# Redesigning a Minibinder Against a Trm112p-like Protein

The target is a Trm112p-like protein from Tubulinosematidae.

Target sequence: MKPFLLQILRCNNCKKHSSLKLFPKKINKTEYEIDKLKLMPSKELIEELNETFQKFEGYVVPHSEIDSINEESLSLIKLLFCNEVEEGELKCRECDEVYFINEGIPSFIKNK

Starting binder sequence: GKTFKELLEELAEKPNGPSEEAVALVKDFIERALKFSDYMSKAELRFIYENAKELVAQVLQNEAQNQ

Structure prediction before any mutation:
């Protein structure tokens, strides 16, 4: 699962947009060939993902870049597209529902 | 399975269907998913499609219960 999907997903229980927080257990650092984002994340999401992926030695946006980041920034593209989560969880901030990620695929069905 | 277009058509075909607000929420999600579809793997597209399908089903079910 690529982190940019957090900007698109809705919680399957409460239907809130952008309510899911990512909790990786295993990541894979990959290469991805885009040169421009279609949607800019909030600063809050960037900082949250930095904290998350720093723990896994993943790609992060350096603190010196956060205030000047834009849709062409390589560090941001790597944060959102090159930190593939292979195992972990999504948790809704609003209703606390948990969705498991297995083999890079999140499930909205309870037992997976 | 069904395409995103077929999901939108299913929403529009109910004569006493969901509220305009509920339809707008699902349309917005589907339109964003289509905008980003070229960035997604097949597995990610399948996951987003299942998310959209569940939202459509829940919107249609909730409207029936409110009546």
């Amino acid at each position: 699962m690529k982190p940019f999907l957090l900007q698109i997903l809705r919680c399957n229980n409460c239907k809130k947009h952008s309510s899911l927080k990512l909790f990786p257990k295993k990541i894979n650092k990959t290469e991805y060939e885009i040169d421009k984002l279609k949607l800019m994340p909030s600063k809050e999401l960037i900082e949250e993902l930095n904290e998350t992926f720093q723990k896994f030695e993943g790609y992060v946006v350096p603190h010196s870049e956060i205030d000047s980041i834009n849709e062409e920034s390589l560090s941001l593209i790597k944060l959102l597209f090159c930190n593939e989560v292979e195992e972990g969880e999504l948790k809704c901030r609003e209703c606390d529902e948990v969705y498991f990620i297995n083999e890079g695929i999140p499930s909205f069905i309870k037992n997976k | 399975g069904k395409t995103f277009k077929e999901l939108l058509e299913e929403l529009a075909e109910k004569p006493n269907g969901p509220s305009e607000e509920a339809v707008a929420l699902v349309k917005d999600f589907i339109e964003r998913a289509l905008k980003f579809s070229d960035y997604m793997s097949k597995a990610e597209l399948r996951f987003i499609y299942e998310n959209a399908k569940e939202l459509v089903a829940q919107v249609l079910q909730n409207e029936a219960q409110n009546q």

Every structure and every binding outcome described here was computed by a model; none was measured in a laboratory.

## Ser41Asn + Glu44Leu

Binder Ser41, in a loop, only grazed the target's Lys2. Glu44, on the binder's third helix, did more: its side chain formed a salt bridge with target Lys2, hydrogen-bonded to that residue's backbone and lay against target Leu5. This variant replaced both.

The comment to attach to the pair is that it was predicted to hurt binding, by a plain margin, so the starting design remained the incumbent. The model settled on no reliable placement for either new side chain. Leucine carries no charge with which to answer Lys2, a likely part of the loss, though the mutations were not separated.

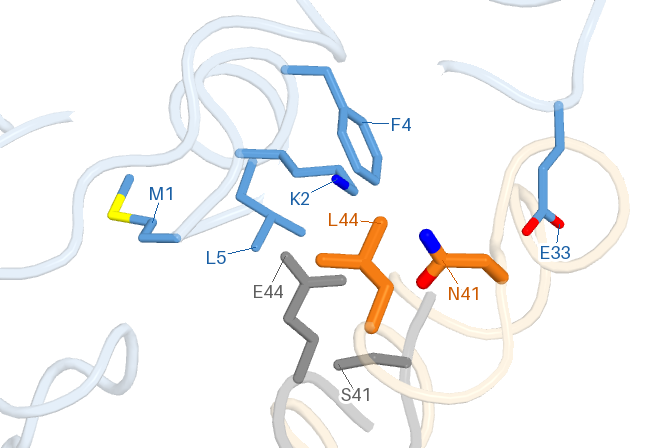
Ser41Asn and Glu44Leu near target residues Lys2 and Leu5, with the old side chains in gray, the new ones in orange and the target in blue. Throughout, dashed lines are the polar contacts of just the one model drawn; the description keeps to bonds found in a majority of the models.

## Asp28Tyr + Arg32Tyr

Both positions lie on the binder's second helix. Asp28 formed a salt bridge with target Arg10. Arg32 hydrogen-bonded to the backbone of target Gln7 and to the side chain of target His17, which it also touched.

With both mutations applied, binding was predicted to go down, again plainly, and the incumbent stayed. Neither tyrosine was placed with confidence. Tyrosine is neutral, so the charge pairing with Arg10 could not survive; that probably contributed.

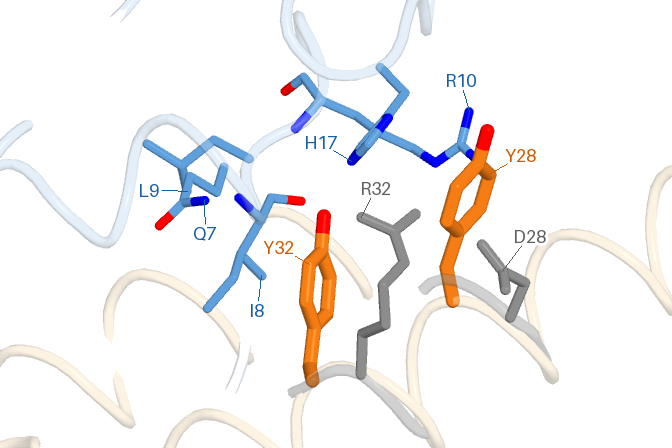
Asp28Tyr and Arg32Tyr, laid onto the earlier design's pose, near target residues Gln7, Arg10 and His17.

## Arg32Ile + Lys35Glu

Arg32 still held the target's Gln7 backbone and His17. One helical turn further on, Lys35 rested against target Lys38 and hydrogen-bonded to it through its own backbone.

According to the prediction, the pair made the binder plainly worse at holding the target, and it was not kept. No dependable contacts emerged for either replacement. Isoleucine's side chain cannot hydrogen-bond, which may explain part of the loss. Glutamate might have been expected to suit Lys38, but its own effect cannot be read from a double variant.

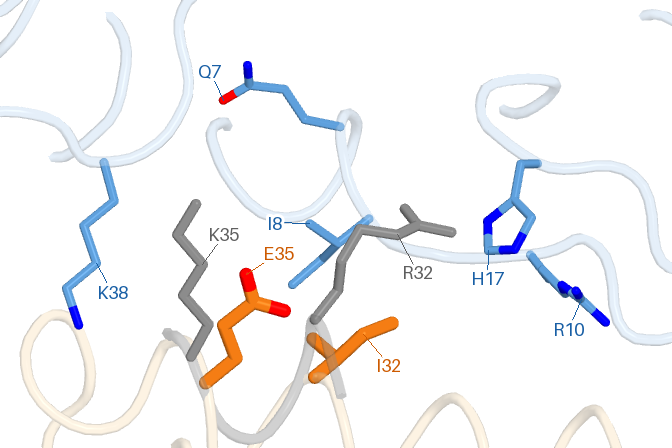
Arg32Ile and Lys35Glu near target residues Gln7, His17 and Lys38.

## Leu25Tyr + Gln58Thr

Leu25, on the second helix, made only marginal contact with target Arg10. Gln58, on the third helix, touched target Lys15 and hydrogen-bonded to it.

Think of this pair as a neutral edit for predicted binding: the variant came out about level, and the incumbent was retained. Tyr25 lay against Arg10 and hydrogen-bonded to the backbone of Lys15, while Thr58 kept its contact with Lys15 but lost the hydrogen bond. Elsewhere, binder Phe47 gained contact with target Ser107. The gain at one position may have offset the loss at the other.

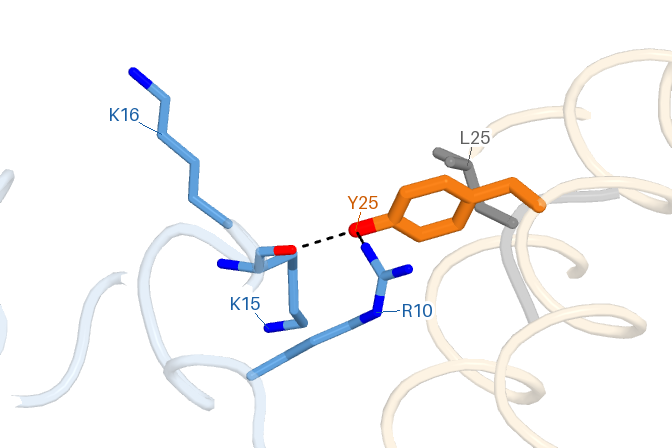
Leu25Tyr near target residues Arg10 and Lys15.

## Phe36His + Glu44Ile

Phe36, on the second helix, sat among target residues Phe4, Ile8, Lys38 and Leu39. Glu44 kept its salt bridge and hydrogen bond to target Lys2.

When the two mutations were introduced, the verdict for modelled binding was a plain impairment, and the incumbent stood. Neither new side chain found a trustworthy position. Histidine is more polar than phenylalanine and isoleucine is uncharged, so either change could have cost affinity in the model.

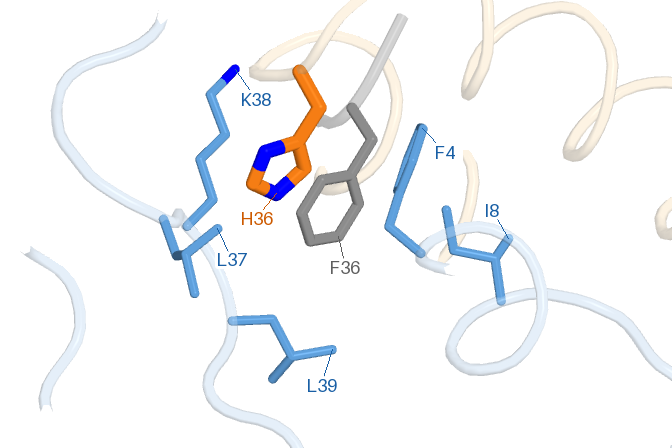
Phe36His, laid onto the earlier design's pose, near target residues Phe4, Ile8, Lys38 and Leu39.

## Leu25Ile + Phe36Tyr

The same two second-helix positions came up again: Leu25, at the edge of target Arg10, and Phe36, among target Phe4, Ile8, Lys38 and Leu39.

Basically, this pair pushed predicted binding upward, by a plain margin, and both mutations were carried forward. Ile25 remained marginal. Tyr36 kept all of the old contacts, added target Phe81 and hydrogen-bonded to the backbones of Lys38 and Leu39. Some polar contacts nearby disappeared, including the salt bridge between binder Asp38 and target Lys38. Tyrosine keeps the aromatic ring and adds a hydroxyl group, the likelier source of the gain.

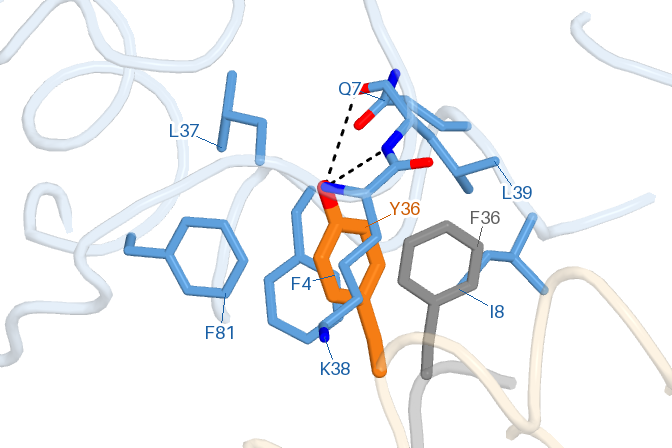
Phe36Tyr near target residues Phe4, Ile8, Lys38, Leu39 and Phe81.

## Glu50Asn

Glu50, on the third helix, came only marginally close to target Asn12.

The comment to attach to this mutation is that it seemed not to matter for predicted binding, and the incumbent was kept. Asn50 had no lasting contact with the target, and two neighbors loosened: binder Asn51 left target Leu9, and binder Glu54 left target Asn12. Glu50 had little contact to lose, which fits the flat result.

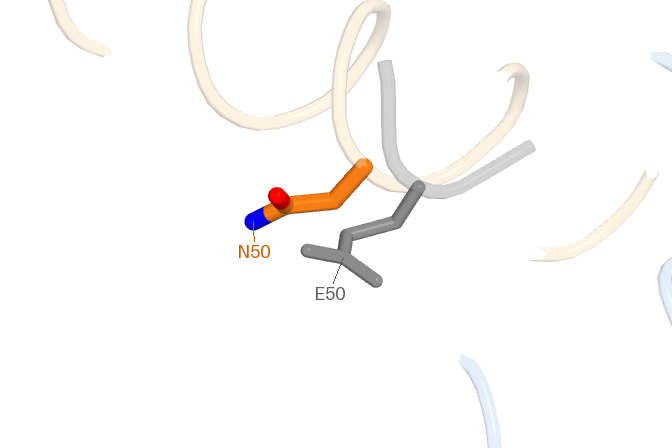
Glu50Asn, with no target residue close enough to be drawn.

## Met40Phe + Glu44Met

Met40, in the loop before the third helix, touched target Phe4 and Leu5. Glu44 still paired with target Lys2 and touched Leu5, although it also lay near the like-charged Glu84 of the target.

With both mutations applied, binding was predicted to go down by a large margin, so neither was kept. Both new side chains lacked a confident placement. Removing Glu44 relieved the repulsion from Glu84 but also removed the attraction to Lys2, and the second effect may have outweighed the first. The part played by Phe40 is unknown.

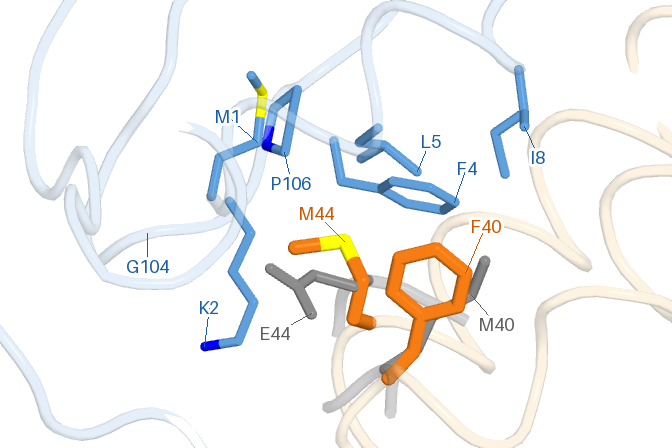
Met40Phe and Glu44Met near target residues Lys2, Phe4 and Leu5.

## Gln58Lys + Val59Ala

Gln58 touched target Lys15. Its neighbor Val59 had no steady contact with the target.

According to the prediction, this pair made the binder plainly better at holding the target, and both mutations joined the incumbent. Lys58 reached target Asn13 and His17, while Ala59 still touched nothing. The salt bridge between binder Asp38 and target Lys38 returned, but binder Arg32 lost its hydrogen bond to His17. Lysine's longer side chain may account for the new reach, though the contacts do not show which mutation brought the benefit.

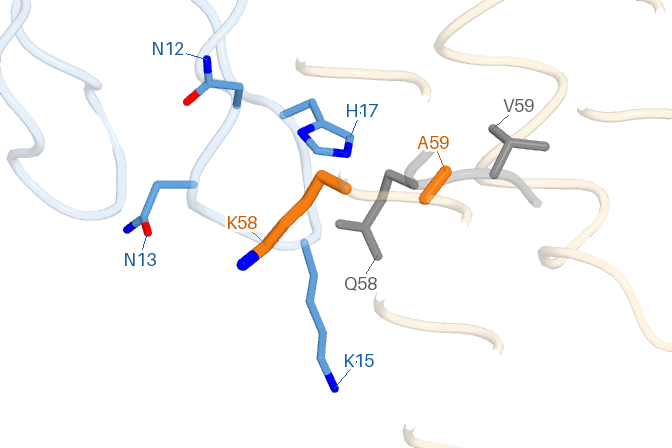
Gln58Lys and Val59Ala near target residues Asn13, Lys15 and His17.

## Asn62Asp

Asn62, near the end of the third helix, made no steady contact with the target.

Think of this mutation as a downgrade to predicted binding, a plain one, and the incumbent stayed. Yet Asp62 formed a salt bridge with target Lys15, just as opposite charges should. Meanwhile, binder Asp38 lost its salt bridge with target Lys38 and Ile25 lost contact with His17. The contacts do not clearly explain why the balance was unfavorable.

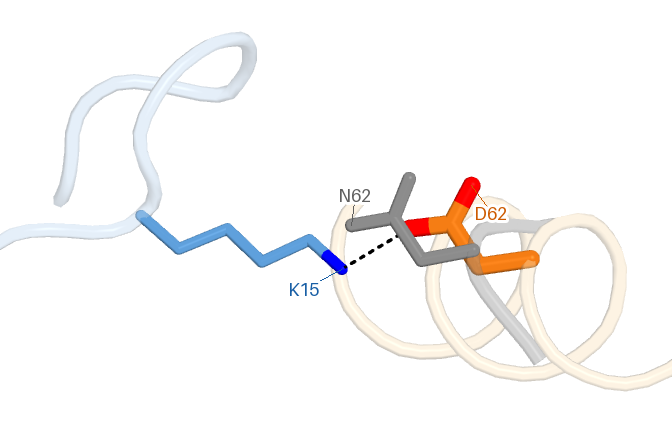
Asn62Asp near target residue Lys15.

## Phe47Met + Gln61Ala

Phe47, on the third helix, touched target Met1, Leu5, Leu9, Ile105 and Pro106. Gln61 had no steady contact.

When the pair was introduced, the verdict for modelled binding was no real change, and the incumbent remained. Met47 kept most of the old contacts, exchanging Met1 for Phe108, and Ala61 still touched nothing. Methionine is also hydrophobic, which probably made it an adequate substitute.

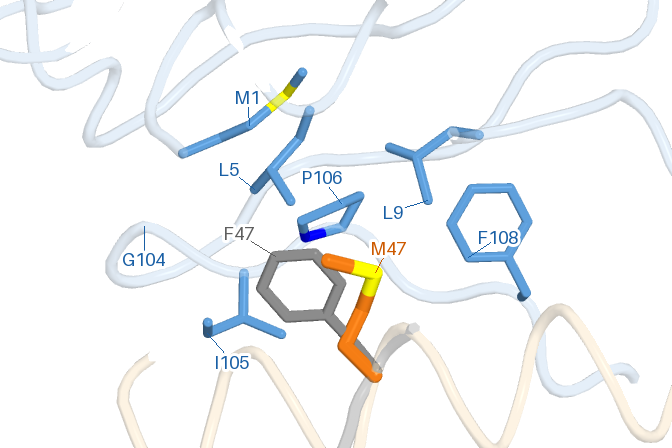
Phe47Met near target residues Met1, Leu5, Leu9, Ile105, Pro106 and Phe108.

## Phe47Met

This variant tested the methionine alone, against the same Phe47 contacts.

Basically, the mutation pushed predicted binding nowhere, and the incumbent was unchanged. Met47 touched target Leu9, Ile105, Pro106 and Phe108, without Met1 or Leu5. The result supports the reading that one hydrophobic side chain can stand in for another here.

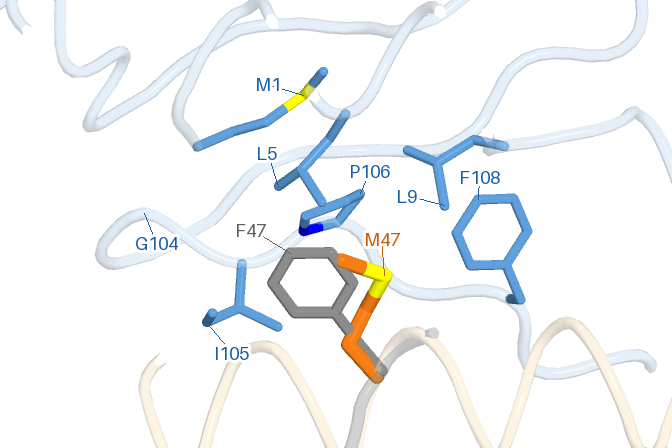
Phe47Met as a single mutation near target residues Leu9, Ile105, Pro106 and Phe108.

## Phe47Tyr + Leu55Asn

Phe47 was as before. Leu55, two turns further along the third helix, touched target Arg10, Asn12 and His17.

The comment to attach to this pair is that it seemed not to matter for predicted binding, and it was not carried forward. Tyr47 kept Leu5, Leu9, Ile105 and Pro106. Asn55 hydrogen-bonded to Asn12 and touched Lys15, but gave up Arg10 and His17. The new polar contact may have compensated for the lost ones.

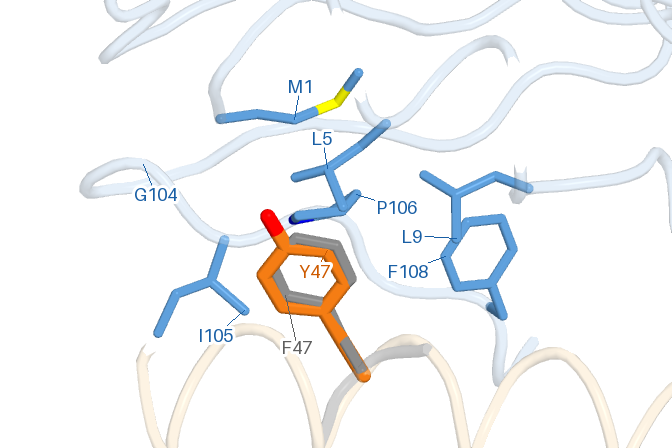
Phe47Tyr near target residues Leu5, Leu9, Ile105 and Pro106.

## Tyr36Leu + Glu44Ala

Tyr36, now part of the incumbent, touched target Phe4, Ile8, Lys38, Leu39 and Phe81 and hydrogen-bonded to the backbones of Lys38 and Leu39. Glu44 held its salt bridge with target Lys2 and its contact with Leu5.

With both mutations applied, binding was predicted to go down by a large margin, and the incumbent stayed. Neither replacement was confidently placed. Leucine lacks both the ring and the hydroxyl group, and alanine lacks the charge, so both changes are plausible contributors.

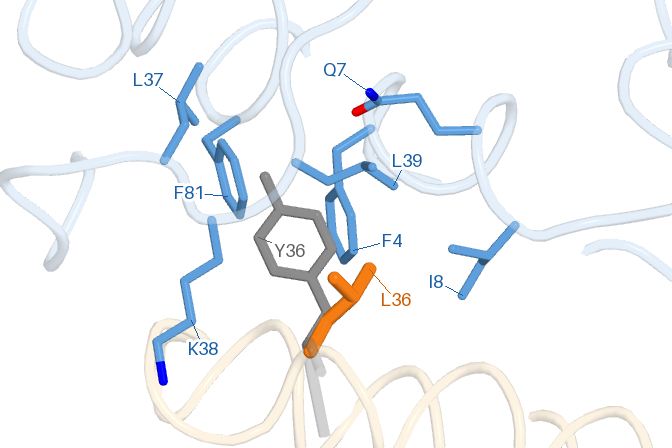
Tyr36Leu near target residues Phe4, Ile8, Lys38, Leu39 and Phe81.

## Arg32Glu + Ile48Gln

Arg32 hydrogen-bonded to the backbone of target Gln7 and touched Leu39. Ile48, on the third helix, lay against target Leu5, Ile8 and Leu9.

According to the prediction, the pair made the binder far worse at holding the target, and it was rejected. The model gave neither side chain a firm position. Glutamine is a poor chemical match for three hydrophobic neighbors, which may be part of the reason; the charge reversal at position 32 may be another.

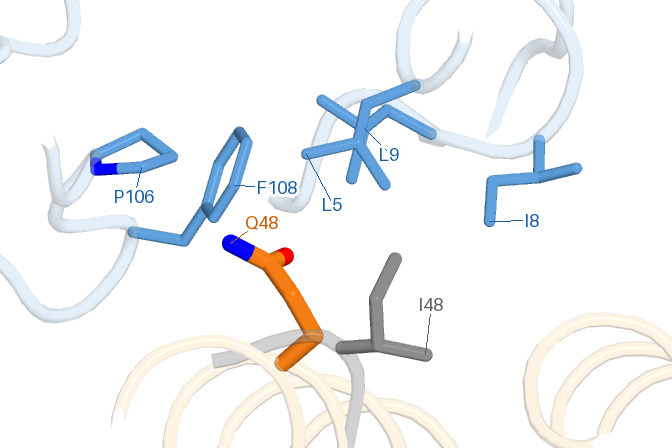
Ile48Gln near target residues Leu5, Ile8 and Leu9.

## Ile48Phe + Lys58Asn

Ile48 lay against the same three hydrophobic target residues, and Lys58 touched target Asn13 and His17.

Think of this pair as a large downgrade to predicted binding; the incumbent was kept. Phe48 still touched Leu5, Ile8 and Leu9, but Asn58 had no steady contact, and binder Phe29 drew away from target Ile8 and Arg10. Phenylalanine's extra bulk may have disturbed the fit, but the loss of Lys58 cannot be excluded as the cause.

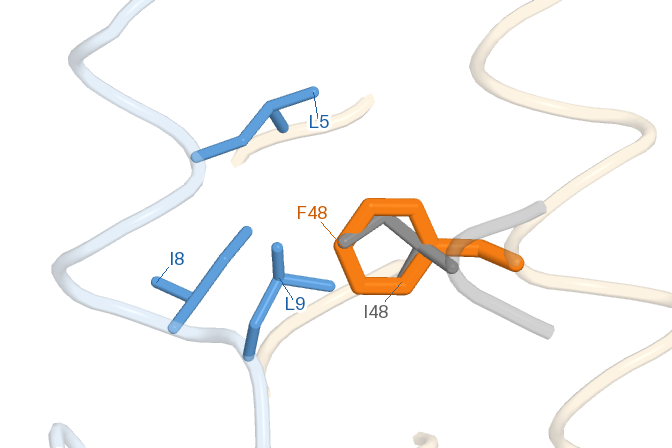
Ile48Phe near target residues Leu5, Ile8 and Leu9.

## Tyr36Arg + Asn51Ile

Tyr36 kept its aromatic contacts and backbone hydrogen bonds. Asn51, on the third helix, touched target Leu9 and Phe108 and hydrogen-bonded to the backbone of Arg10.

When both mutations were introduced, the verdict for modelled binding was a large impairment, and neither was kept. The binder adopted a different pose, in which Arg36 hydrogen-bonded to the backbone of target Gln7 and Ile51 touched Leu5. Arginine is not aromatic and isoleucine's side chain cannot hydrogen-bond, so the old interactions could not be reproduced.

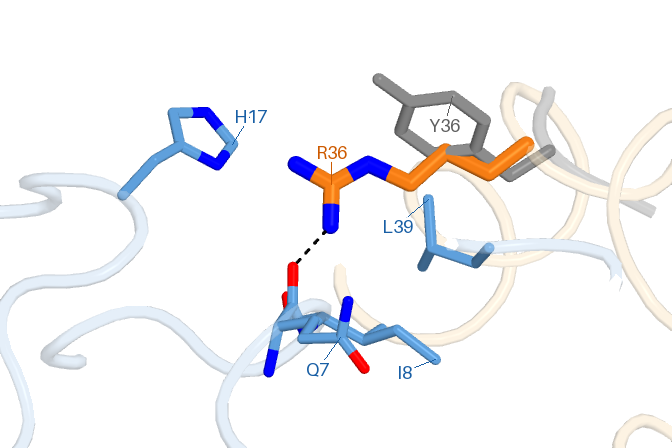
Tyr36Arg near target residues Gln7 and Leu39, with the old binder laid onto the new pose.

## Leu55Val

Leu55 touched target Arg10, Asn12 and His17. Here it was changed alone.

Basically, the mutation pushed predicted binding upward, by a plain margin, and Val55 was carried forward. It touched Arg10 and Lys15, giving up Asn12 and His17. Elsewhere, binder Glu21 formed a salt bridge with target Lys15 and Arg32 touched His17, while Lys35 lost its backbone hydrogen bond to Lys38. Valine's smaller size may have allowed a better arrangement around it.

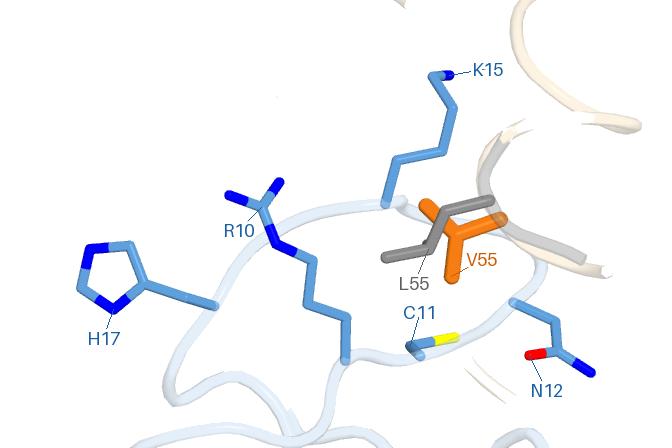
Leu55Val near target residues Arg10, Asn12, Lys15 and His17.

## Val55Trp

The new Val55 touched target Arg10 and Lys15. This variant put a much larger side chain in its place.

The comment to attach to this mutation is that it was predicted to hurt binding badly, and Val55 stayed. Trp55 kept both contacts and even hydrogen-bonded to target Asn12, but the salt bridge between binder Glu21 and target Lys15 was lost, as were the contacts of Phe47 with Leu5 and Asn51 with Leu9. Tryptophan's bulk is the likely cause.

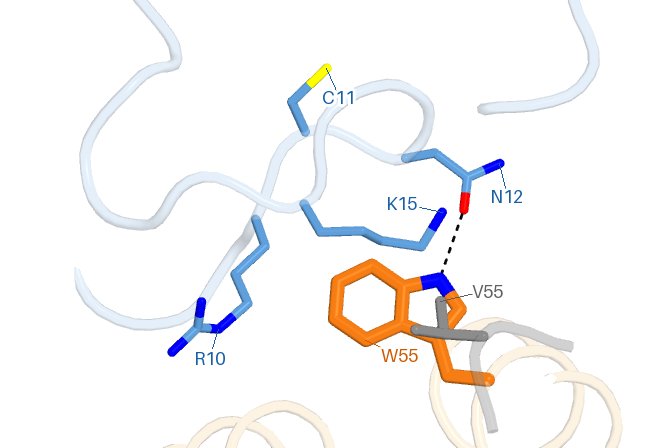
Val55Trp near target residues Arg10, Asn12 and Lys15, with the old binder laid onto the new pose.

## The Final Design

The overall best was the incumbent carrying Leu25Ile, Phe36Tyr, Leu55Val, Gln58Lys and Val59Ala. It was predicted to bind far better than the starting design.

Final binder sequence: GKTFKELLEELAEKPNGPSEEAVAIVKDFIERALKYSDYMSKAELRFIYENAKEVVAKALQNEAQNQ

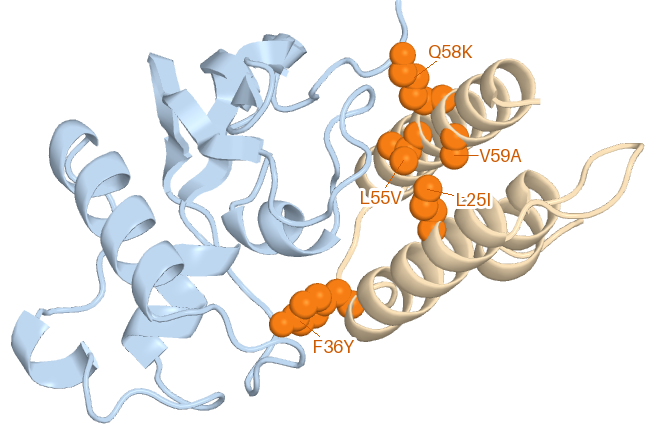
The whole final complex, with the target in pale blue, the binder in pale orange and the side chains that differ from the start as orange spheres.

## What This Target Wants from a Binder

The predictions favor a tyrosine at position 36, where an aromatic ring meets target Phe4, Leu39 and Phe81 and side-chain hydrogen bonds reach the backbones of Lys38 and Leu39. Histidine, leucine and arginine there all belonged to losing variants, though each came with a second mutation.

Around the target's Leu5, Ile8 and Leu9, the binder needs hydrophobic side chains. Position 47 tolerated methionine on its own, and tyrosine in a neutral pair. Position 48 appears stricter: isoleucine is the safe choice, since glutamine and phenylalanine both appeared in heavily losing pairs.

Charge and polarity matter at the edges. Keeping Asp28 opposite target Arg10, Arg32 near Gln7 and His17, and Glu44 near Lys2 is favored, because every variant that replaced one of them lost; none of these positions was tested alone. Lysine at position 58 came with a gain, shared with Val59Ala.

Position 55 wants a modest side chain: valine improved on leucine, while tryptophan was heavily penalized, both as single mutations. The predictions also advise against assuming that any added contact helps. Asp62 gained a salt bridge and Trp55 a hydrogen bond, yet both variants were predicted to bind less well.